The surface in question is an exposed β-strand, the neighbouring face of a helix, and a hydrophobic patch between them. It belongs to a DUF6522 family protein from Roseobacteraceae (the sequence may be just one domain), and the binder is a 126-residue nanobody.

Target: MKLSLANGQVTVDGADLAPLLAMEPDGLRRKMRDGDVRILSETGEGDDAGRQRVTFWTKQWRVRLTCDAEGVVVKQSRARIGP

Starting nanobody: QVQLQESGGGLVQAGGSLRLSCAASERTLSISATGWFRQGPGKEREFAAAIRWSDGSTYYADSVKGRFTISRDNDKNTVYLQMNSLKPDDTAVYYCAAIEVVDLGGGPAFLIVIYWGQGTQVTVSS

Co-folded model of the target and the binder:
Amino acid sequence: MKLSLANGQVTVDGADLAPLLAMEPDGLRRKMRDGDVRILSETGEGDDAGRQRVTFWTKQWRVRLTCDAEGVVVKQSRARIGP
Amino acid sequence: QVQLQESGGGLVQAGGSLRLSCAASERTLSISATGWFRQGPGKEREFAAAIRWSDGSTYYADSVKGRFTISRDNDKNTVYLQMNSLKPDDTAVYYCAAIEVVDLGGGPAFLIVIYWGQGTQVTVSS
């Protein structure tokens, strides 16, 4: 999985993201519309310099993606945080 | 089911202009923005431009800024990409996209593409 980091924009395909959040693409659309997906982006420091971590939350899941400077995901984790 | 329908692609001489249109379904309008990505020969698909339906805010890639203008018509549920001063390097398949734009607070905008169009070919000859 690769994020696009072109021209100061970070882009992910919803078709790649939705399964990680245990939902179908149409479910992601609804969750985004309803404000039920939270997103945090963090720049890496120290040993992770040049990397970026993006965290997505729903009521049920937390998904974290760490990518390198070209947007290639080098670490991925998913944790259940609700029913 | 077609959520986004592109039109207006074709062959144009370098220095010329072309206007692309993207008709959006009502389901697509619940998504905050509509815009355009493009994929040139042997290249990855890249963001070009987007416009927010609610307030008309625009976003442009640096590679097209000043040459391309994105606009919307809320009555027709249509987004337009006016492409001026075209170069051979602008040759690509142009994809309309429905995009959730997420402000990350002090960082670049984060784009989540929810729907892709089928693509329309733009070819710029020298």

Numbering runs sequentially along each chain, with no antibody scheme. All structures and binding effects here are predictions from scoring modelled interfaces, and none has been measured.

In the starting model, CDR3 residues A109, L111 and V113 make backbone hydrogen bonds with target V10, V12 and G14. Binder F110 and I112 face the hydrophobic patch, I114 and Y115 meet the helix around target R29, and framework residues also touch the strand. Each mutant is built on the best design so far, the incumbent, and compared with it.

L111F is expected to leave the complex about as stable as before. In CDR3, phenylalanine lies against target Q9 and T11 just as leucine does, and the backbone bonds to target V10 and V12 persist. The larger ring finds no new partner, and leucine stays.

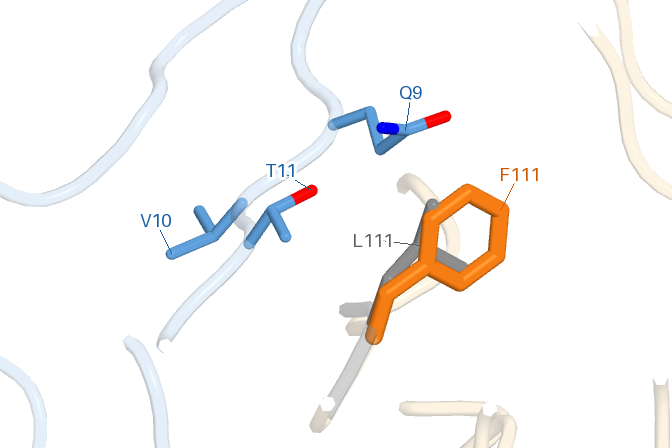
L111F beside target Q9, V10 and T11, with the old side chain in gray, the new one in orange and target residues in blue. These views use one predicted model apiece and draw its polar contacts as dashes; the discussion ignores those that don't recur across predictions.

R27K+V113T yields a far looser predicted binder, with no reliable docking to inspect. In the incumbent, R27 of CDR1 sits against target R29 despite their like charges, while V113 pairs with the target backbone. Both replacements look conservative, and the old contacts don't explain the loss or say which is responsible.

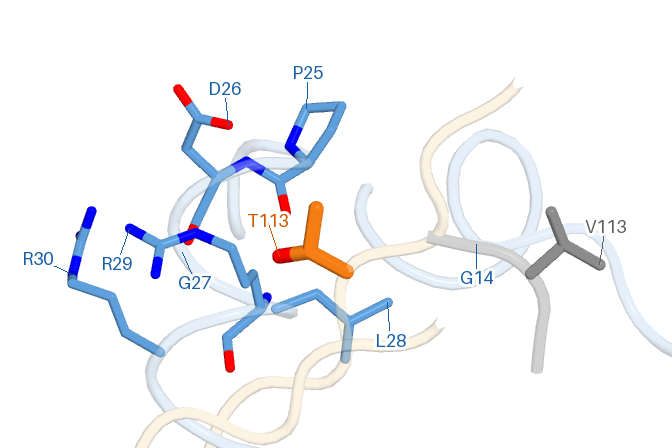
V113T, with the mutant laid onto the incumbent's pose, near target G14 and P25 through R30.

The P108K+V113W mutant is a drop, predicted to bind worse. Within CDR3, K108 still touches target G8, and W113 keeps its backbone bonds while adding side-chain contact with target V12 and D13. At the helix, though, binder S30 loses its hydrogen bond to target R29 and I114 leaves target L28. Extra bulk on the strand may unsettle the fit there, but the lysine could also contribute.

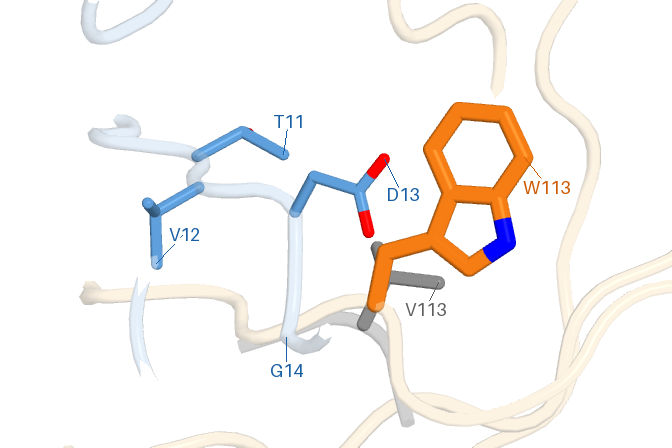
V113W with target T11, V12, D13 and G14.

With E100N+F110L+L111K, affinity probably sinks far below the incumbent's, and the model cannot place the binder with confidence. These CDR3 positions normally touch target M32 (from E100), the patch of V10, V12, V54 and F56 (from F110), and Q9 and T11 (from L111). Shrinking one hydrophobic side chain while charging its neighbour may be too much, though the effects can't be separated.

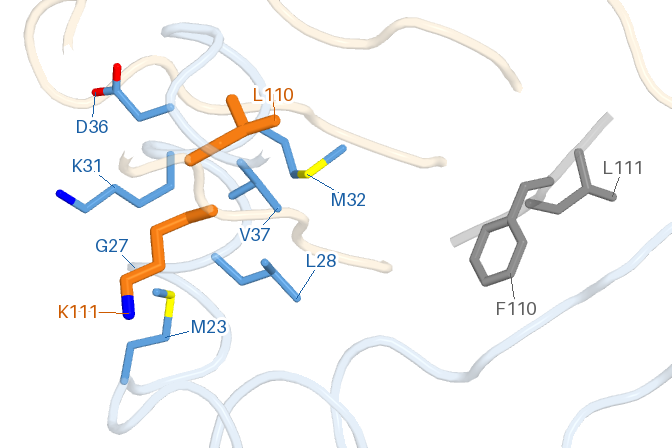
F110L and L111K, with the mutant laid onto the incumbent's pose, near target M23, L28, K31, M32 and V37.

Given S30T+V102A+P108T, affinity will probably stay put. In CDR1, threonine retains the hydroxyl and the hydrogen bond to target R29. In CDR3, A102 only grazes target M32 and I39, where valine rested on I39, and T108 just brushes target G8 and Q9. Binder A109 gains a bond to target Q9 while Y115 loses one to target R29, so small changes may be cancelling. None is kept.

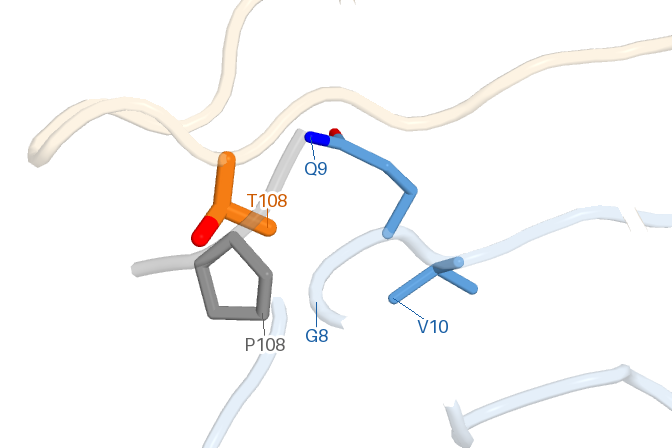
P108T next to target G8, Q9 and V10.

R27K+P108R+I112R is expected to weaken the complex severely, and no trustworthy pose emerges. Binder I112 normally nestles among target V12, L17 and M32, where an arginine would have to bury its charge without a partner. That makes it a natural suspect, but R27K has appeared in another mutant that wouldn't dock, and the arginine at 108 isn't tested alone.

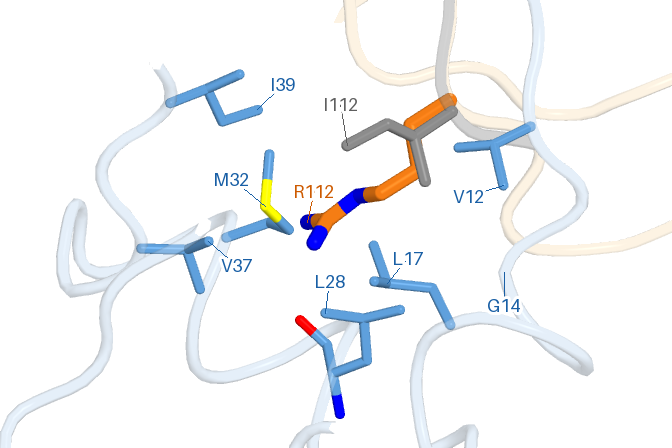
I112R, with the mutant laid onto the incumbent's pose, among target V12, L17, L28, M32 and I39.

L111S yields a looser binder in the prediction. Serine keeps the backbone bonds and touches target T11, but no longer reaches target Q9. Binder F47, V102 and P108 also lose their contacts with target Q9, I39 and G8, respectively. Since leucine and phenylalanine do equally well here, the position seems to need enough nonpolar bulk to cover the strand.

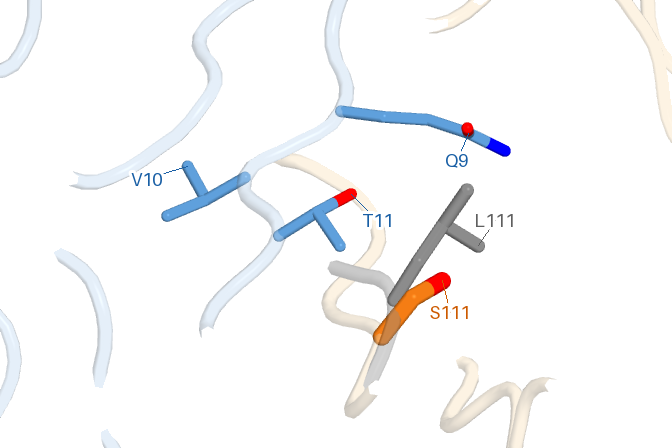
L111S against target Q9, V10 and T11.

The P108Q+L111F+I114F mutant is a keeper, predicted to bind better, and becomes the incumbent. Q108 and F111 touch the same target residues as their predecessors. The conspicuous change is at 114, late in CDR3: isoleucine meets only target L28 and R29, whereas phenylalanine also reaches G14, P25 and M32. Binder G107 and A109 gain backbone bonds to target Q9, though Y115 loses its bond to target R29. L111F was neutral alone, so the ring at 114 is a plausible contributor, but this mutant doesn't isolate it.

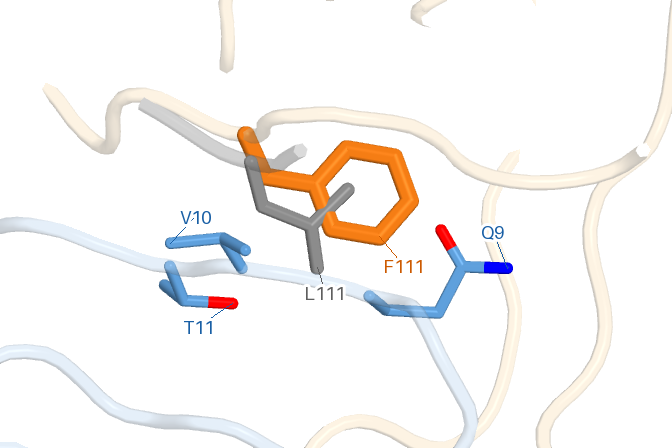
L111F alongside target Q9, V10 and T11.

With V102Y, affinity probably rises above the incumbent's, and the tyrosine is carried forward. Valine at this CDR3 position touches just target I39. Tyrosine extends to target R38 and hydrogen-bonds to the backbone of I39, while binder S30 picks up a backbone bond to target R33. A ring with a polar tip seems well suited to a strand offering both side chains to lean on and an available backbone group.

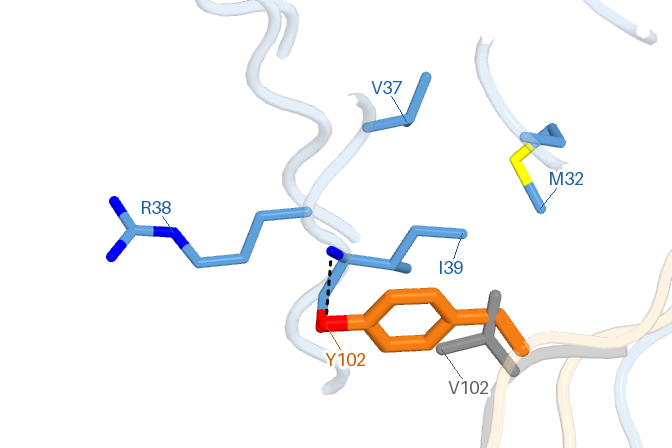
V102Y with target M32, V37, R38 and I39.

After F114I, affinity will probably fall sharply. This reversal tests position 114 by itself. Isoleucine retains only target R29, giving up G14, P25 and L28, and binder S30 loses its backbone bonds to the helix. A new salt bridge from binder R27 to target D26 doesn't make up for it. The likely reason is that a short, branched side chain cannot span the gap between the end of the target strand and the helix as the ring does.

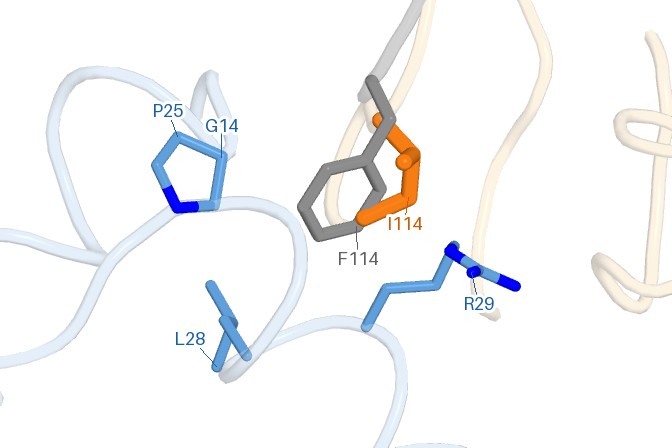
F114I facing target G14, P25, L28 and R29.

F111Y+F114V is expected to leave the complex much weaker. Tyrosine reproduces the contacts of F111 along the strand, but valine, like isoleucine, reaches only target R29, and binder S30 again lets go of the helix. That resemblance points to position 114, although a cost from the added hydroxyl can't be excluded.

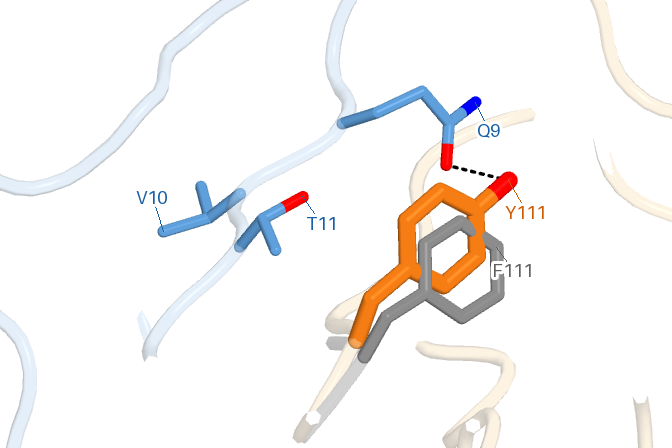
F111Y over target Q9, V10 and T11.

F110R+F111Y+V113P yields a looser predicted binder. R110 hydrogen-bonds to target S41 and the V10 backbone but loses the packing against target V10, V12 and F56. Proline has no amide hydrogen to donate, and position 113 loses its bond to target V12 while keeping the one to G14. Y111 shifts to target A6 and the T11 backbone, and framework R45 and F47 now pair with target L5. The strand pairing appears to have rearranged, with no one replacement clearly responsible.

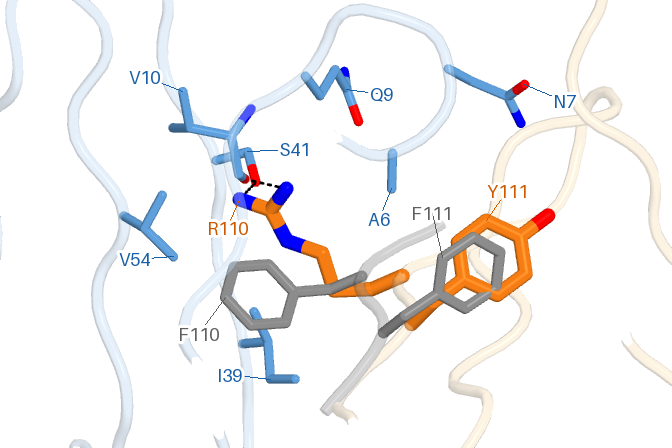
F110R and F111Y among target A6, Q9, V10, I39, S41 and V54.

The F110I+Y115W mutant is a keeper, with better predicted binding, and takes over as incumbent. I110 touches target V10 and I39, giving up the ring's contacts with V12, V54 and F56. At the end of CDR3, W115 trades tyrosine's hydrogen bond to target D26 for packing against target R29. An indole is a good partner for arginine, and isoleucine favors strand geometry, so either might help. The gain belongs to the pair, and it comes despite thinner contact at 110.

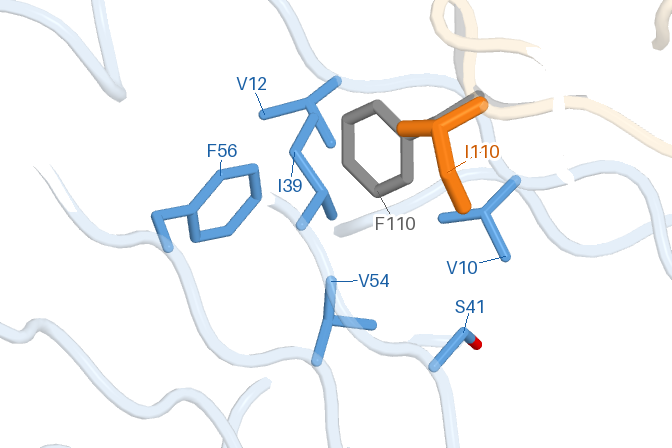
F110I with target V10, V12, I39, V54 and F56.

With Y102P+F111G+F114V, affinity probably drops far below the incumbent's. P102 still touches target I39 but loses R38 and the hydrogen bond. G111 keeps the backbone pairing with no side chain to cover target Q9 and T11, and V114 again meets only target R29. Each replacement removes bulk where earlier single replacements favored the larger residue, so all may contribute.

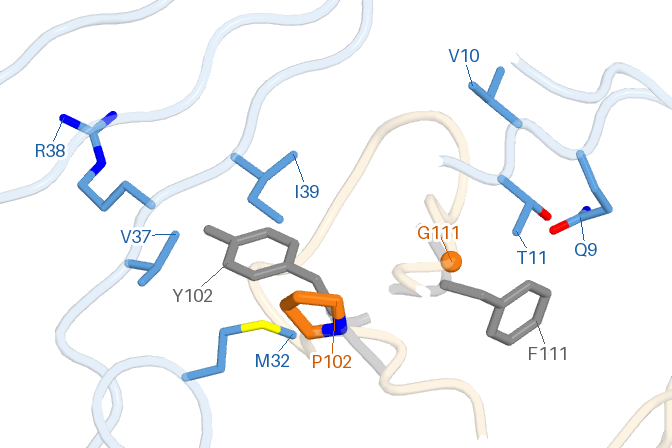
F111G and Y102P near target Q9, V10, T11, R38 and I39.

Given E100Y, affinity will probably stay about where it is. Glutamate, early in CDR3, lies against target R29, M32 and R33. Tyrosine contacts only M32, adding a hydrogen bond to its backbone, while binder F114 gains target M32 and loses P25. It looks like an even trade, and glutamate stays.

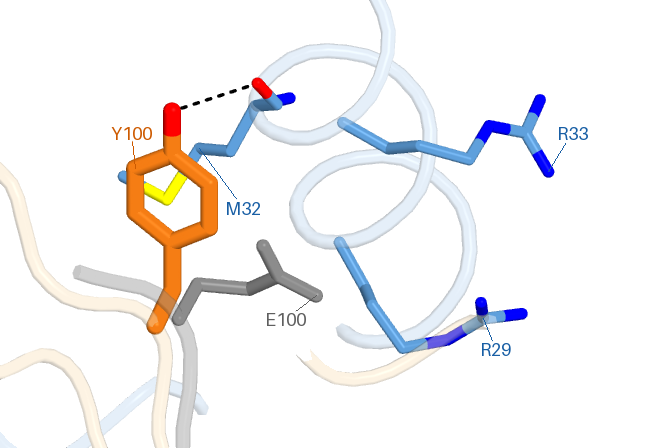
E100Y beside target R29, M32 and R33.

F111I+F114P is expected to weaken the complex drastically, and the model settles on no dependable arrangement. Proline removes the ring that reaches target G14, P25, L28 and R29, and it constrains the backbone right beside the paired strand. That fits the earlier losses at 114, but it leaves the effect of isoleucine at 111 unknown.

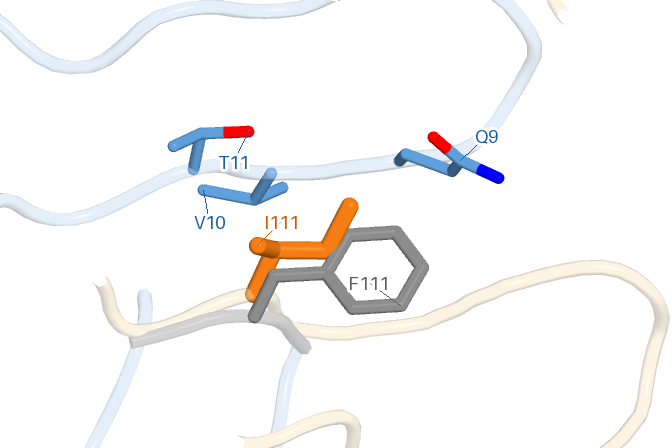
F111I with target Q9, V10 and T11.

G107K yields a binder predicted to match the incumbent. This CDR3 residue hydrogen-bonds to target Q9 through its backbone, which lysine does as well as glycine. The new side chain finds no partner, presumably facing solvent, and is not adopted.

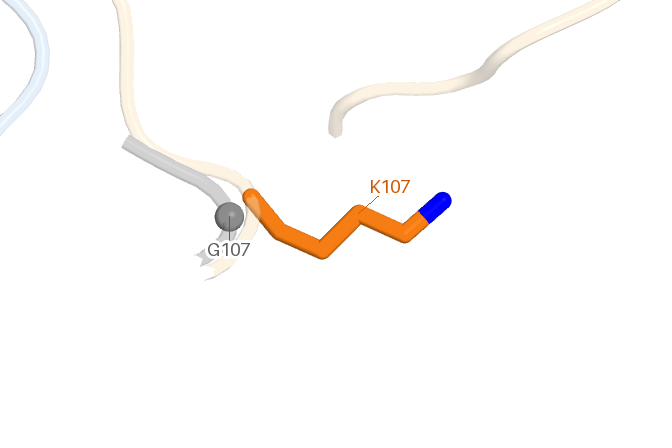
G107K, with no target residue close enough to be drawn.

The E100G mutant is no gain and no loss in predicted binding. Glycine gives up target R29 and R33 and scarcely reaches M32, while binder I112 regains contact with target L17. Taken with E100Y, this suggests that the glutamate adds little despite the nearby arginines. The incumbent stands.

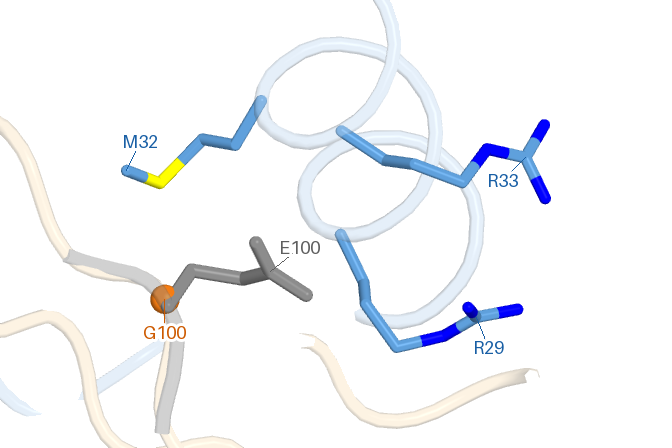
E100G near target R29, M32 and R33.

The best design overall is V102Y+P108Q+F110I+L111F+I114F+Y115W. It is predicted to bind far better than the starting nanobody, with a confidently modelled interface.

Final nanobody: QVQLQESGGGLVQAGGSLRLSCAASERTLSISATGWFRQGPGKEREFAAAIRWSDGSTYYADSVKGRFTISRDNDKNTVYLQMNSLKPDDTAVYYCAAIEVYDLGGGQAIFIVFWWGQGTQVTVSS

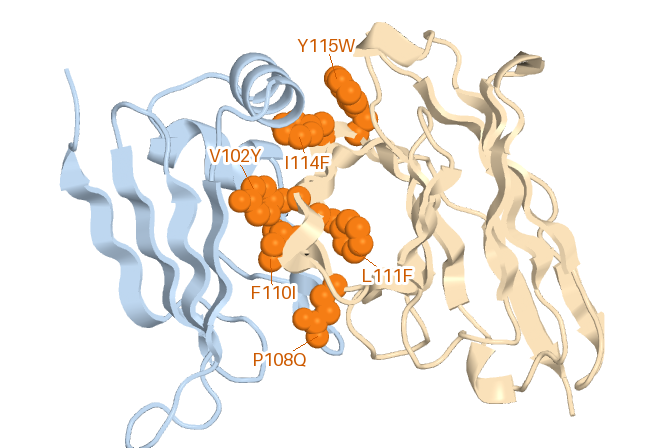
The whole final complex, with the target in pale blue, the binder in pale orange and side chains that differ from the start as orange spheres.

For this target, the predictions favor a CDR3 that pairs backbone to backbone with target V10, V12 and G14 through binder positions 109, 111 and 113, with hydrophobic side chains gripping either side. The clearest preferences are phenylalanine at 114, spanning target G14, P25, L28 and R29, and tyrosine at 102, on target R38 and I39. Position 111 wants a sizeable nonpolar residue, leucine or phenylalanine, over target Q9 and T11. Isoleucine at 110 and tryptophan at 115, against target R29, are favored as a pair. Binder 100 and 107 look tolerant, and 108 accepts several residues in combination with other replacements.

The predictions argue against shrinking 114 or making 111 small and polar. With less certainty, because these replacements only come in combinations, they also favor keeping I112 and V113, keeping charge out of 110 to 112, and avoiding proline in or next to the paired strand.